Mutations in a minibinder against bacterial 1-deoxy-D-xylulose-5-phosphate synthase

The target was bacterial 1-deoxy-D-xylulose-5-phosphate synthase, possibly a single domain of it.

Target sequence: MPSKSSTQSRIIWIECKGDDGIVGPARIGRVTFSKSGKSLYYRGDRFVTLAGQGFKSNYMRVGTHEHYWISRCRKDGRDALYNTDIVIDDEVQEEYWTEIRKKAENVNISCFQATGKTTR

Starting binder, 71 residues: DALLDDLLAFADQHFPLGDYSDEVAERIARRFARRNRDRYAPLASLDFENSPFFREFRRSFRRELREELRQ

Backbone model:
């Protein structure tokens, strides 16, 4: 087990953005960050910050034109920008529920629906 | 609360994800307040940086970031 409280990886919320909202379900997965935090890596893909230039998006998958909303997973679960279905990557499922959400009774939940923070 | 949600979304929109220090958190809160002063009456105050509301807001923001980043 890692002995350090700060890690090179985090469990992160990932929404792929289309022209009119989210494309497919959002995912919760493990990512790593570049030293500056301007790049992150998820499942072998590199994502770079849009530095505030995106429309309700903050990262772009390198080598594509796909824009993403990527954010930290909050204890209260209020992560979604849009209403969406969520799929939790298997490798983070237990840790997400027990360590981030503090809801160990939910440890077997692999997908759910979330209410977005966008009011209009 | 809706103001905290907007602040956190602003931070994620305009700053790289990562470990926010107290200095970065302070900078984010100030930029948010300046960009949104007309949308929120407490932020429209002439002396908003010294107001009890803004001080509590920054404290709450730093607490939220530390809790999220410890996960």
């Amino acid at each position: 087990m890692p002995s350090k409280s700060s890690t090179q990886s985090r469990i992160i919320w990932i929404e792929c953005k289309g022209d009119d909202g989210i494309v497919g379900p959002a995912r919760i997965g493990r990512v790593t960050f570049s030293k500056s935090g301007k790049s992150l890596y998820y499942r072998g893909d590199r994502f770079v910050t849009l530095a505030g230039q995106g429309f309700k998006s903050n990262y772009m998958r390198v080598g594509t034109h796909e824009h993403y909303w990527i954010s930290r997973c909050r204890k209260d679960g209020r992560d979604a920008l849009y209403n969406t279905d969520i799929v939790i990557d298997d490798e983070v499922q237990e840790e997400y529920w027990t360590e981030i959400r503090k809801k160990a009774e939910n440890v077997n939940i692999s997908c759910f629906q979330a209410t977005g923070k966008t009011t209009r | 609360d809706a103001l905290l949600d907007d602040l956190l979304a602003f931070a994620d929109q305009h700053f790289p994800l990562g470990d926010y220090s107290d200095e970065v958190a302070e900078r984010i809160a100030r930029r948010f307040a300046r960009r949104n002063r007309d949308r929120y009456a407490p932020l429209a105050s002439l002396d908003f940086e010294n107001s009890p509301f803004f001080r509590e807001f920054r404290r709450s923001f730093r607490r939220e970031l530390r809790e999220e980043l410890r996960q």

All structures and changes in binding described here were computed, not measured.

The first variant combined Leu65→Ala, Glu68→Lys and Leu69→Phe in the binder's third helix. The predicted outcome was weaker engagement of the target than with the starting design, which remained the baseline. Glu68 had rested against the target's Arg72, while the two leucines only grazed Arg72 and Arg10. A lysine beside an arginine may have been unfavorable, but the variant could not be placed reliably, so its contacts offered no explanation.

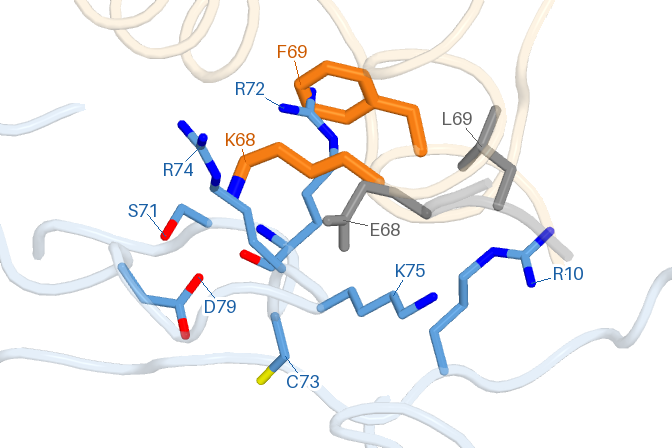
Glu68→Lys and Leu69→Phe, overlaid on the earlier design's pose near Arg10, Arg72 and Arg74, with old side chains gray, new ones orange and target residues blue. These views use one predicted model apiece and draw its polar contacts as dashes; the text follows the consensus of the predictions, so the two can differ.

The next variant carried Asp5→His and Ala9→Asp in the first helix and Asp22→Glu in the second. Against the target, this form was predicted to perform far better than the baseline. Asp5 had formed salt bridges with the target's Arg74 and Arg78. In a shifted pose, His5 lay against both and hydrogen-bonded to Arg74 and Lys117. Asp9 kept the alanine's contact with the target's Trp69 and added salt bridges to Arg74 and Lys117. Glu22 reached the target's Arg10 and Arg72, forming a salt bridge with Arg10, where the shorter aspartate had made no lasting contact. The new carboxylates plausibly suited this basic surface, though the gain belonged to the set. All three mutations entered the baseline.

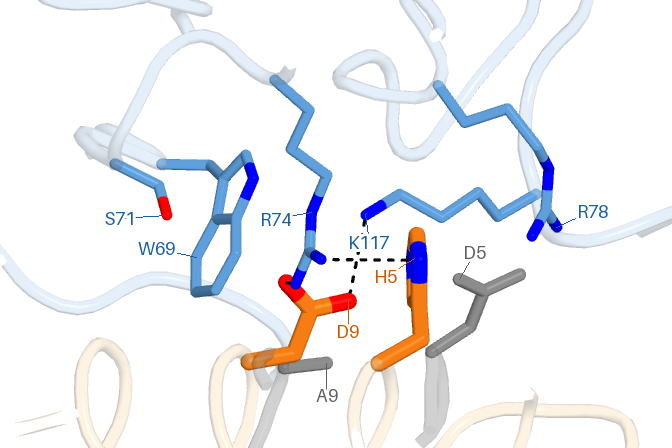
Asp5→His and Ala9→Asp beside the target's Trp69, Arg74, Arg78 and Lys117.

What the reversion His5→Asp produced was much weaker predicted binding. Aspartate regained salt bridges to the target's Arg74 and Arg78, but gave up the histidine's hydrogen bonds and sat near the like-charged Asp76. The binder's Asp9 also lost its salt bridge to Arg74. Matching the arginines' charge was apparently worth less here than the histidine's network, and His5 stayed.

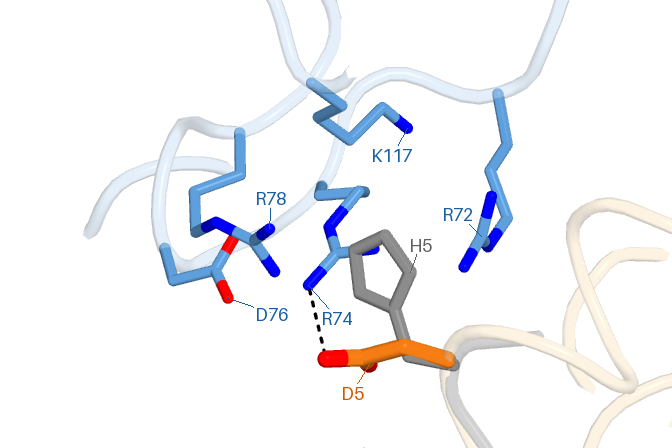
His5→Asp among the target's Arg74, Asp76, Arg78 and Lys117.

Applied to the baseline, Gly18→Tyr, in the loop after the first helix, was predicted to disfavor binding strongly. Glycine had only skimmed the target's Phe33, Gly37 and Tyr59. Tyrosine lay against Phe33, Ser36 and Gly37, and its backbone hydrogen-bonded to Arg10, but the binder's His5 lost its hold on Arg74. A side chain here may have disturbed the seating of the first helix, at a cost greater than the local gain.

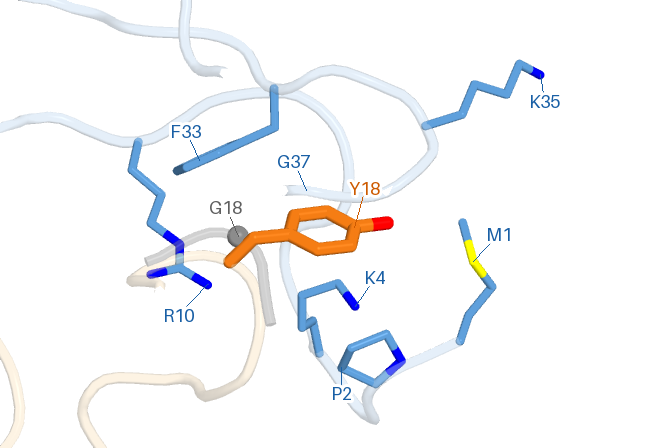
Gly18→Tyr near the target's Arg10, Phe33 and Gly37.

Taken as a pair, Asp9→Met and Gly18→Thr appeared in the prediction to disfavor binding heavily. No dependable pose emerged. Methionine removed the charge that had paired with the target's Arg74 and Lys117, and threonine put a branched side chain at a flexible loop position. Either could have been responsible.

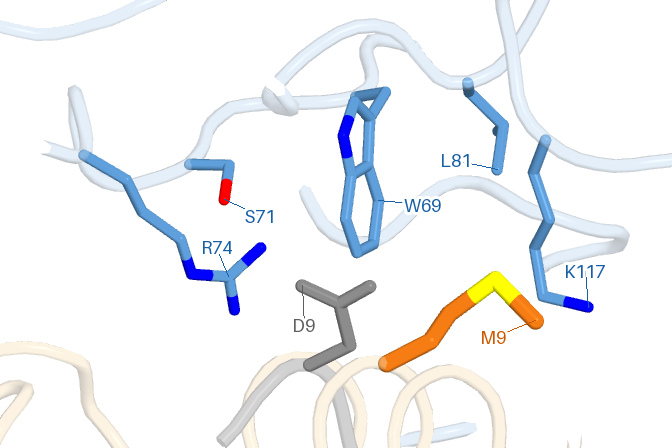
Asp9→Met near the target's Trp69, Arg74 and Lys117.

With Asp9→Leu, Asp12→Glu and Leu46→Ile on the binder, predicted binding was down against the baseline. Leu9 touched the target's Trp69, Leu81 and Lys117 but could form no salt bridges. Glu12, also in the first helix, kept the hydrogen bonds to the target's Asn58, Ser71 and Arg72 backbone, yet lost the salt bridge to Arg72. Ile46, in a later loop, settled against the target's Lys56. The added nonpolar contact and new salt bridges elsewhere seemingly did not repay the lost pairings.

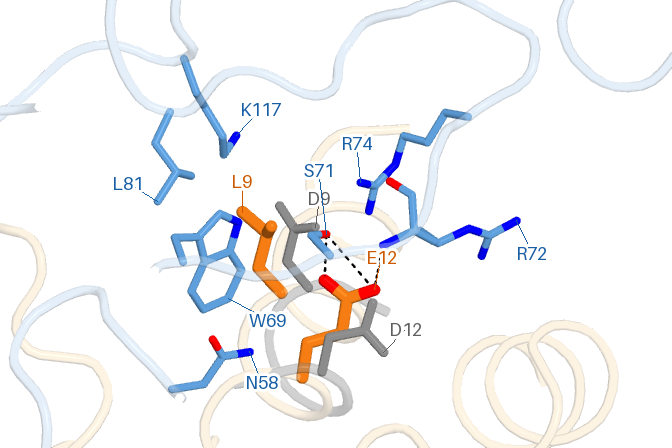
Asp12→Glu and Asp9→Leu near the target's Trp69, Ser71, Arg72, Arg74 and Lys117.

The predicted outcome of His14→Leu with Asp19→Pro was essentially no change, and neither was kept. Leu14, at the end of the first helix, loosened the histidine's contact with the target's Gly52. Pro19 rested on the target's Gly37, which aspartate had only brushed. The binder's Glu22 lost its salt bridge to Arg10, while the backbone of its Tyr20 gained a hydrogen bond there, so small changes may have cancelled.

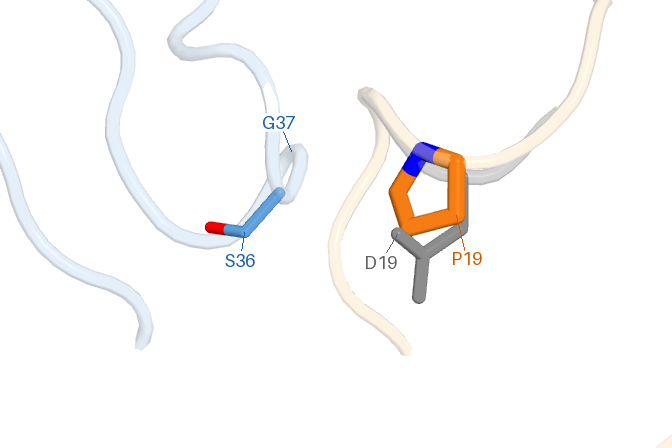
Asp19→Pro beside the target's Ser36 and Gly37.

The form bearing Leu17→Ala and Ala25→Leu was predicted to perform far worse than the baseline. Leu17 had reached from the loop onto the target's Phe33, Tyr59 and Ile70, whereas Ala25, in the second helix, had scarcely met Arg72. The variant had no trustworthy pose. Leaving that hydrophobic patch uncovered was a likely cause, although added bulk at position 25 could also have contributed.

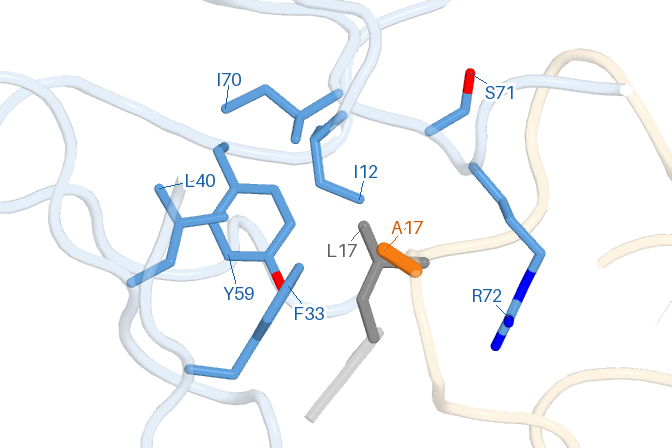
Leu17→Ala at the target's Phe33, Leu40, Tyr59 and Ile70.

Glu22→Lys produced much weaker binding in the model. Glutamate had lain against the target's Arg10 and Arg72, pairing with Arg10, while lysine made no persistent contact. The binder's His5 also lost its contacts with Lys117. Repulsion between the lysine and the arginines was the simplest inference.

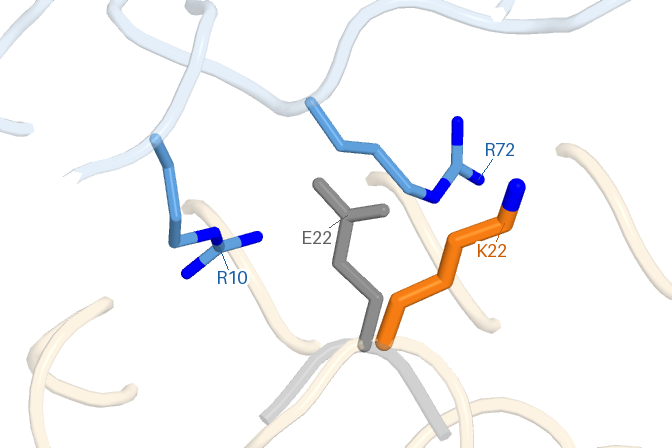
Glu22→Lys near the target's Arg10 and Arg72.

Applied together, Asp12→Asn, Asp19→Glu and Glu22→Arg were predicted to disfavor binding markedly. Asn12 still hydrogen-bonded to the target's Arg72 and reached the Ile70 backbone, but had no charge for a salt bridge. Glu19 stayed at the fringe. Arg22 touched the target's Arg72 and bonded to the Cys73 backbone, but left Arg10. Removing one negative charge and reversing another probably suited these arginines poorly.

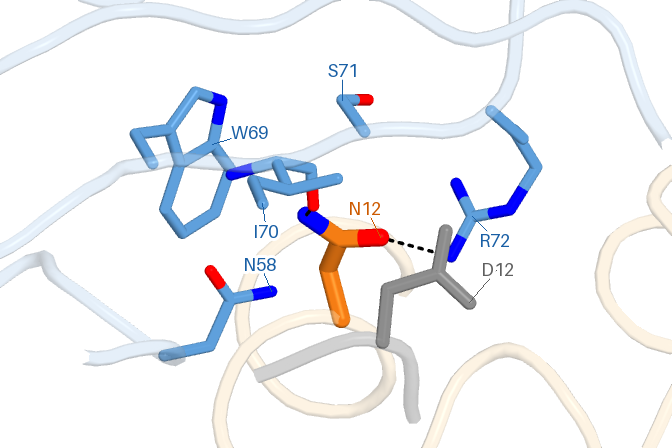
Asp12→Asn near the target's Asn58, Ile70, Ser71 and Arg72.

Taken on its own, Asp12→Thr appeared to disfavor binding in the prediction. Threonine kept the backbone hydrogen bond to the target's Asn58 and lay against Trp69 and Ser71. It lost the hydrogen bonds to Ser71 and the Arg72 backbone, along with the Arg72 salt bridge, and some contacts of the binder's His5 went too. This suggested that the carboxylate itself mattered.

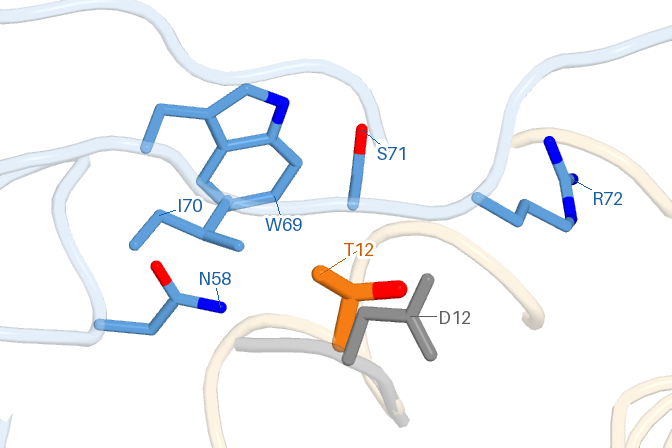
Asp12→Thr near the target's Trp69, Ser71 and Arg72.

With Gly18→Tyr, Asp19→Glu and Leu46→Glu on the binder, computed binding was far down against the baseline. Tyr18 again met the target's Phe33 and Gly37, while neither glutamate found a steady partner at these previously marginal positions. The pose shifted, and the binder's His5 lost contacts with Arg74 and Lys117. This resembled the tyrosine mutation alone, which could have accounted for the loss.

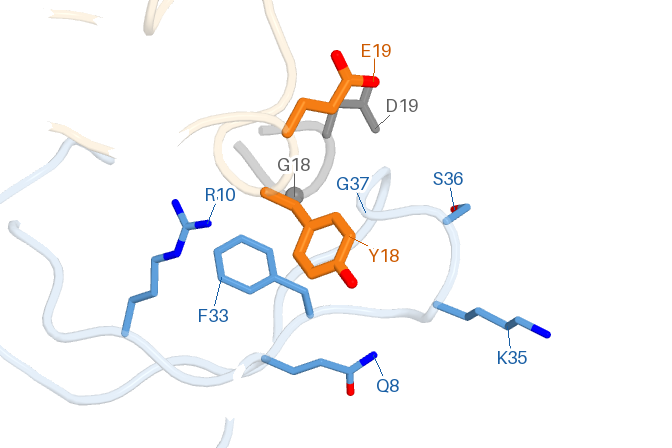
Gly18→Tyr and Asp19→Glu near the target's Arg10, Phe33, Ser36 and Gly37.

The predicted outcome of Glu49→Gln was no appreciable change. This loop glutamate had only grazed the target's Gly52, and glutamine made no regular contact. The charge seemed to matter little there, and the baseline kept Glu49.

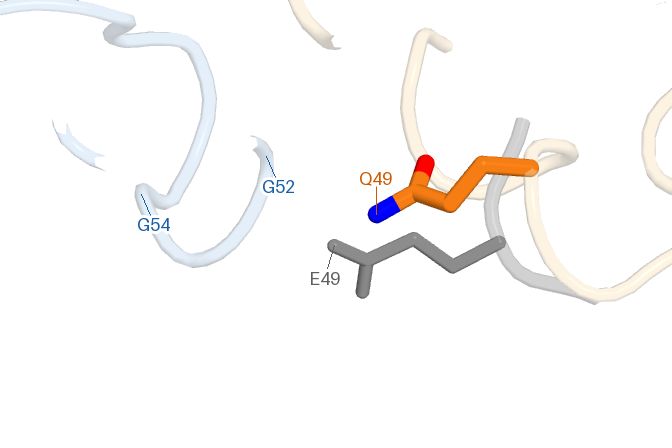
Glu49→Gln near the target's Gly52 and Gly54.

The Asp9→Gln and Gly18→Met form was predicted to perform much worse than the baseline, and its position on the target was uncertain. Glutamine could offer hydrogen bonds but could not replace the salt bridges to the target's Arg74 and Lys117, and methionine again put bulk at position 18. The two effects could not be separated.

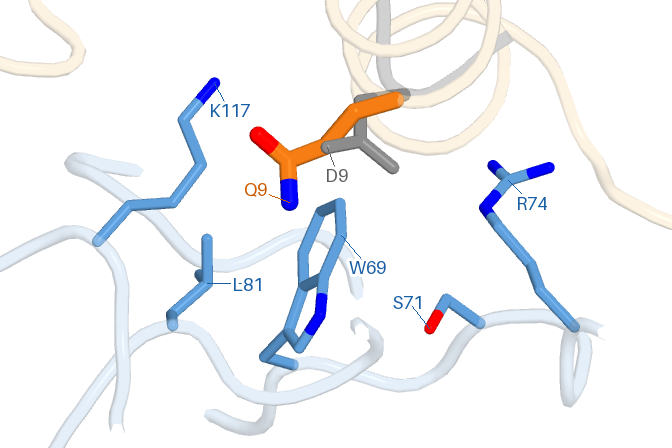
Asp9→Gln near the target's Trp69, Arg74 and Lys117.

What Asp12→Trp with Gln13→Tyr produced was weaker predicted binding. Trp12 spread over the target's Trp69, Ser71 and Arg72 but gave up the aspartate's side-chain bonds. Gln13 had touched the target's Trp69 and bonded to the Gly54 and Ser57 backbone. Tyr13 bonded to Gly52 and Gly54 and extended its contact to Lys56. Meanwhile the binder's Glu22 left Arg10. The extra aromatic surface apparently did not compensate for the lost charged contacts.

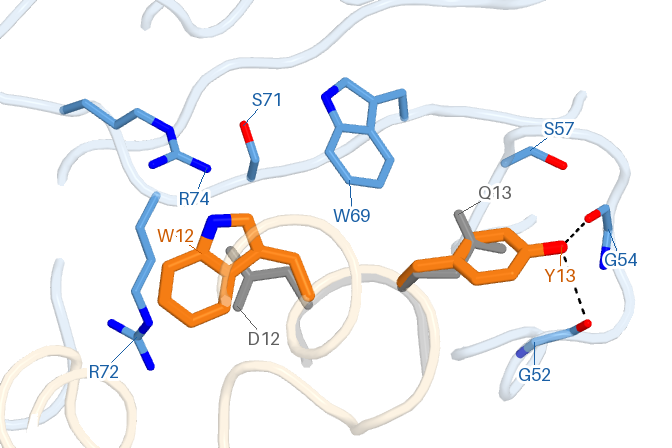
Gln13→Tyr and Asp12→Trp near the target's Gly52, Gly54, Trp69, Ser71 and Arg72.

Applied to the baseline, Leu46→Ile was predicted to be about binding-neutral and was not kept. Leucine had lightly touched the target's Lys56, Leu81 and Thr118, and isoleucine sat more firmly on Lys56. This suggested that the earlier loss with Asp9→Leu and Asp12→Glu had come from one or both of those mutations.

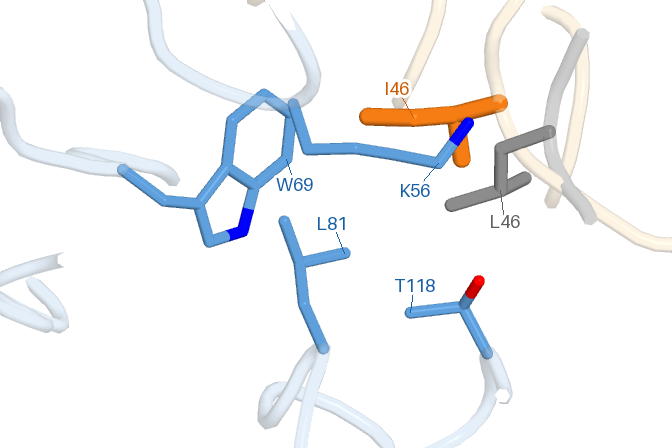
Leu46→Ile near the target's Lys56, Leu81 and Thr118.

Taken on its own, Ser45→Gln, in the same loop, appeared to favor binding in the model. Serine had hardly reached the target's Lys56 and Thr118. The backbone of Gln45 hydrogen-bonded to both, and its side chain bonded to Thr118 and Thr119 and lay against Arg120. The binder's Asp47 also gained salt bridges to Lys56 and Arg120. The longer amide seemed to fasten this loop to the target's C-terminal tail, and Gln45 joined the baseline.

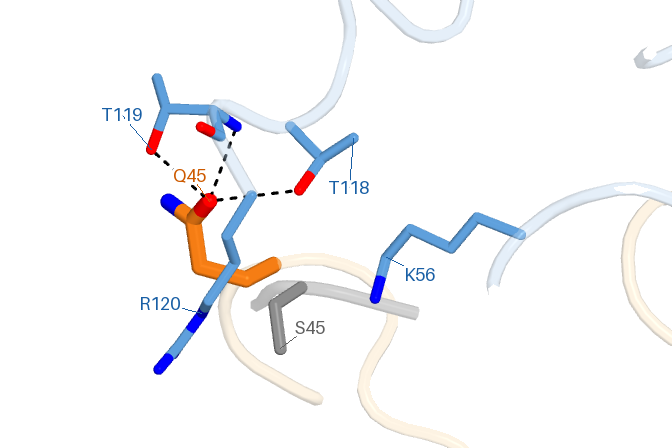
Ser45→Gln beside the target's Lys56, Thr118, Thr119 and Arg120.

With Gly18→Gln, Glu22→Tyr and Gln45→Asp on the binder, predicted binding was sharply down against the new baseline. Gln18 met the target's Phe33 and bonded to the Gly37 backbone. Tyr22 retained contact with the target's Arg72 but not Arg10. Asp45 gained a salt bridge to the target's Arg120 and lost the hydrogen bonds to Thr119, while the binder's His5 lost its bond to Lys117. Any of the three mutations could have contributed.

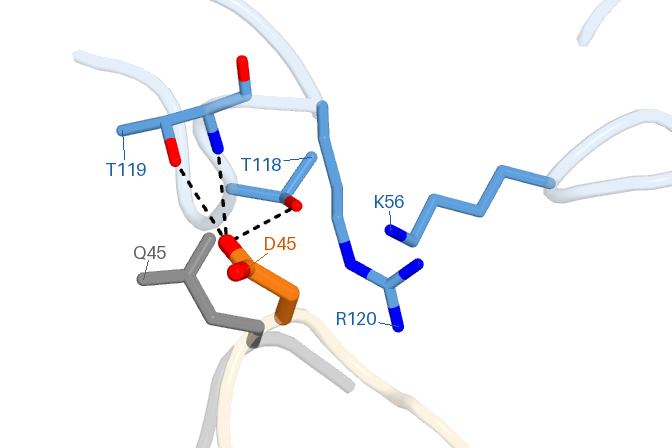
Gln45→Asp beside the target's Lys56, Thr118, Thr119 and Arg120.

The predicted outcome of Gln13→Met with Leu17→Ile was an improvement. Met13 traded the glutamine's hydrogen bond to the target's Gly54 backbone for contact with Lys56 and Leu81, while staying on Trp69. Ile17 kept the leucine's backbone hydrogen bonds to the target's Arg10 and Tyr59 and its contacts with Phe33, Tyr59 and Ile70, and also reached Leu40. Fuller hydrophobic contact plausibly outweighed the loss of the Glu22 salt bridge and of the Asp12 bond to the target's Arg72 backbone. Neither mutation was tried alone, and both were kept.

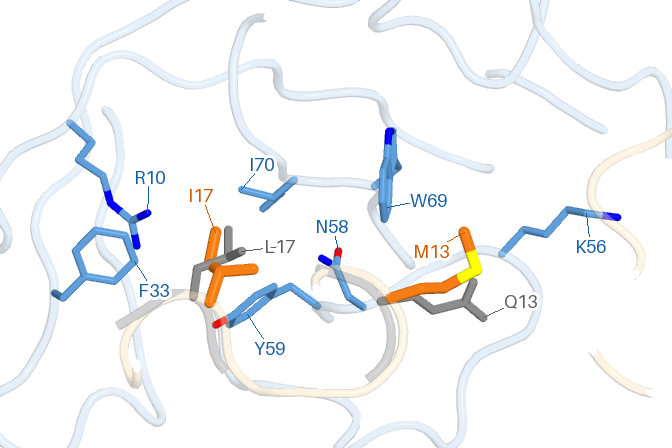
Leu17→Ile and Gln13→Met near the target's Phe33, Lys56, Tyr59, Trp69 and Ile70.

This variant was the best overall, with a confidently modelled interface and far better predicted binding than the starting design. It carried Asp5→His, Ala9→Asp, Gln13→Met, Leu17→Ile, Asp22→Glu and Ser45→Gln.

Final binder: DALLHDLLDFADMHFPIGDYSEEVAERIARRFARRNRDRYAPLAQLDFENSPFFREFRRSFRRELREELRQ

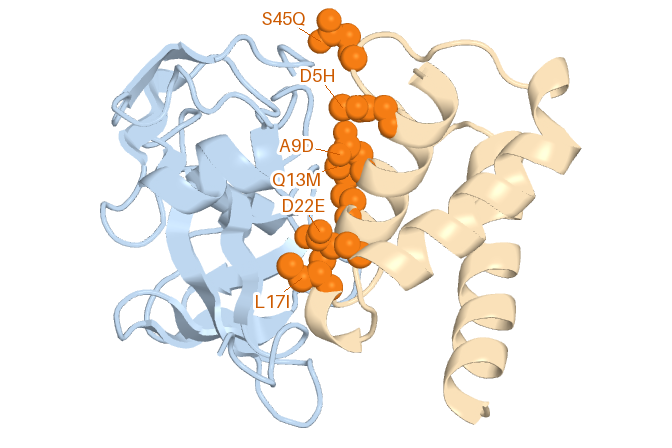
The final complex, with the target pale blue, the binder pale orange and the side chains that differ from the start shown as orange spheres.

The predictions favored a binder that met this target's basic residues with well-placed polar groups and covered its hydrophobic patches. In the first helix, that meant histidine at 5 against the target's Arg74, Arg78 and Lys117, aspartate at 9 for Arg74 and Lys117, and aspartate at 12 for Ser71 and Arg72. Glutamate at 22 suited Arg10 and Arg72, even without a lasting salt bridge. As a pair, methionine at 13 and isoleucine at 17 supplied nonpolar contact, the first over the target's Trp69 and Leu81 and the second over Phe33, Leu40, Tyr59 and Ile70. Glutamine at 45 engaged the target's Thr118 to Arg120, supported by the binder's Asp47.

The predictions disfavored aspartate at 5, positive charge at 22 and replacement of Asp12. Every variant that replaced Gly18 also fared much worse, though only tyrosine was tried alone. Removing the charge at 9 and shrinking the side chain at 17 were seen only in combinations, all with weaker predicted binding. The changes tried at 14, 19, 46 and 49 offered no predicted gain, and extra local contact tended not to help when it came at the expense of the first helix's polar network.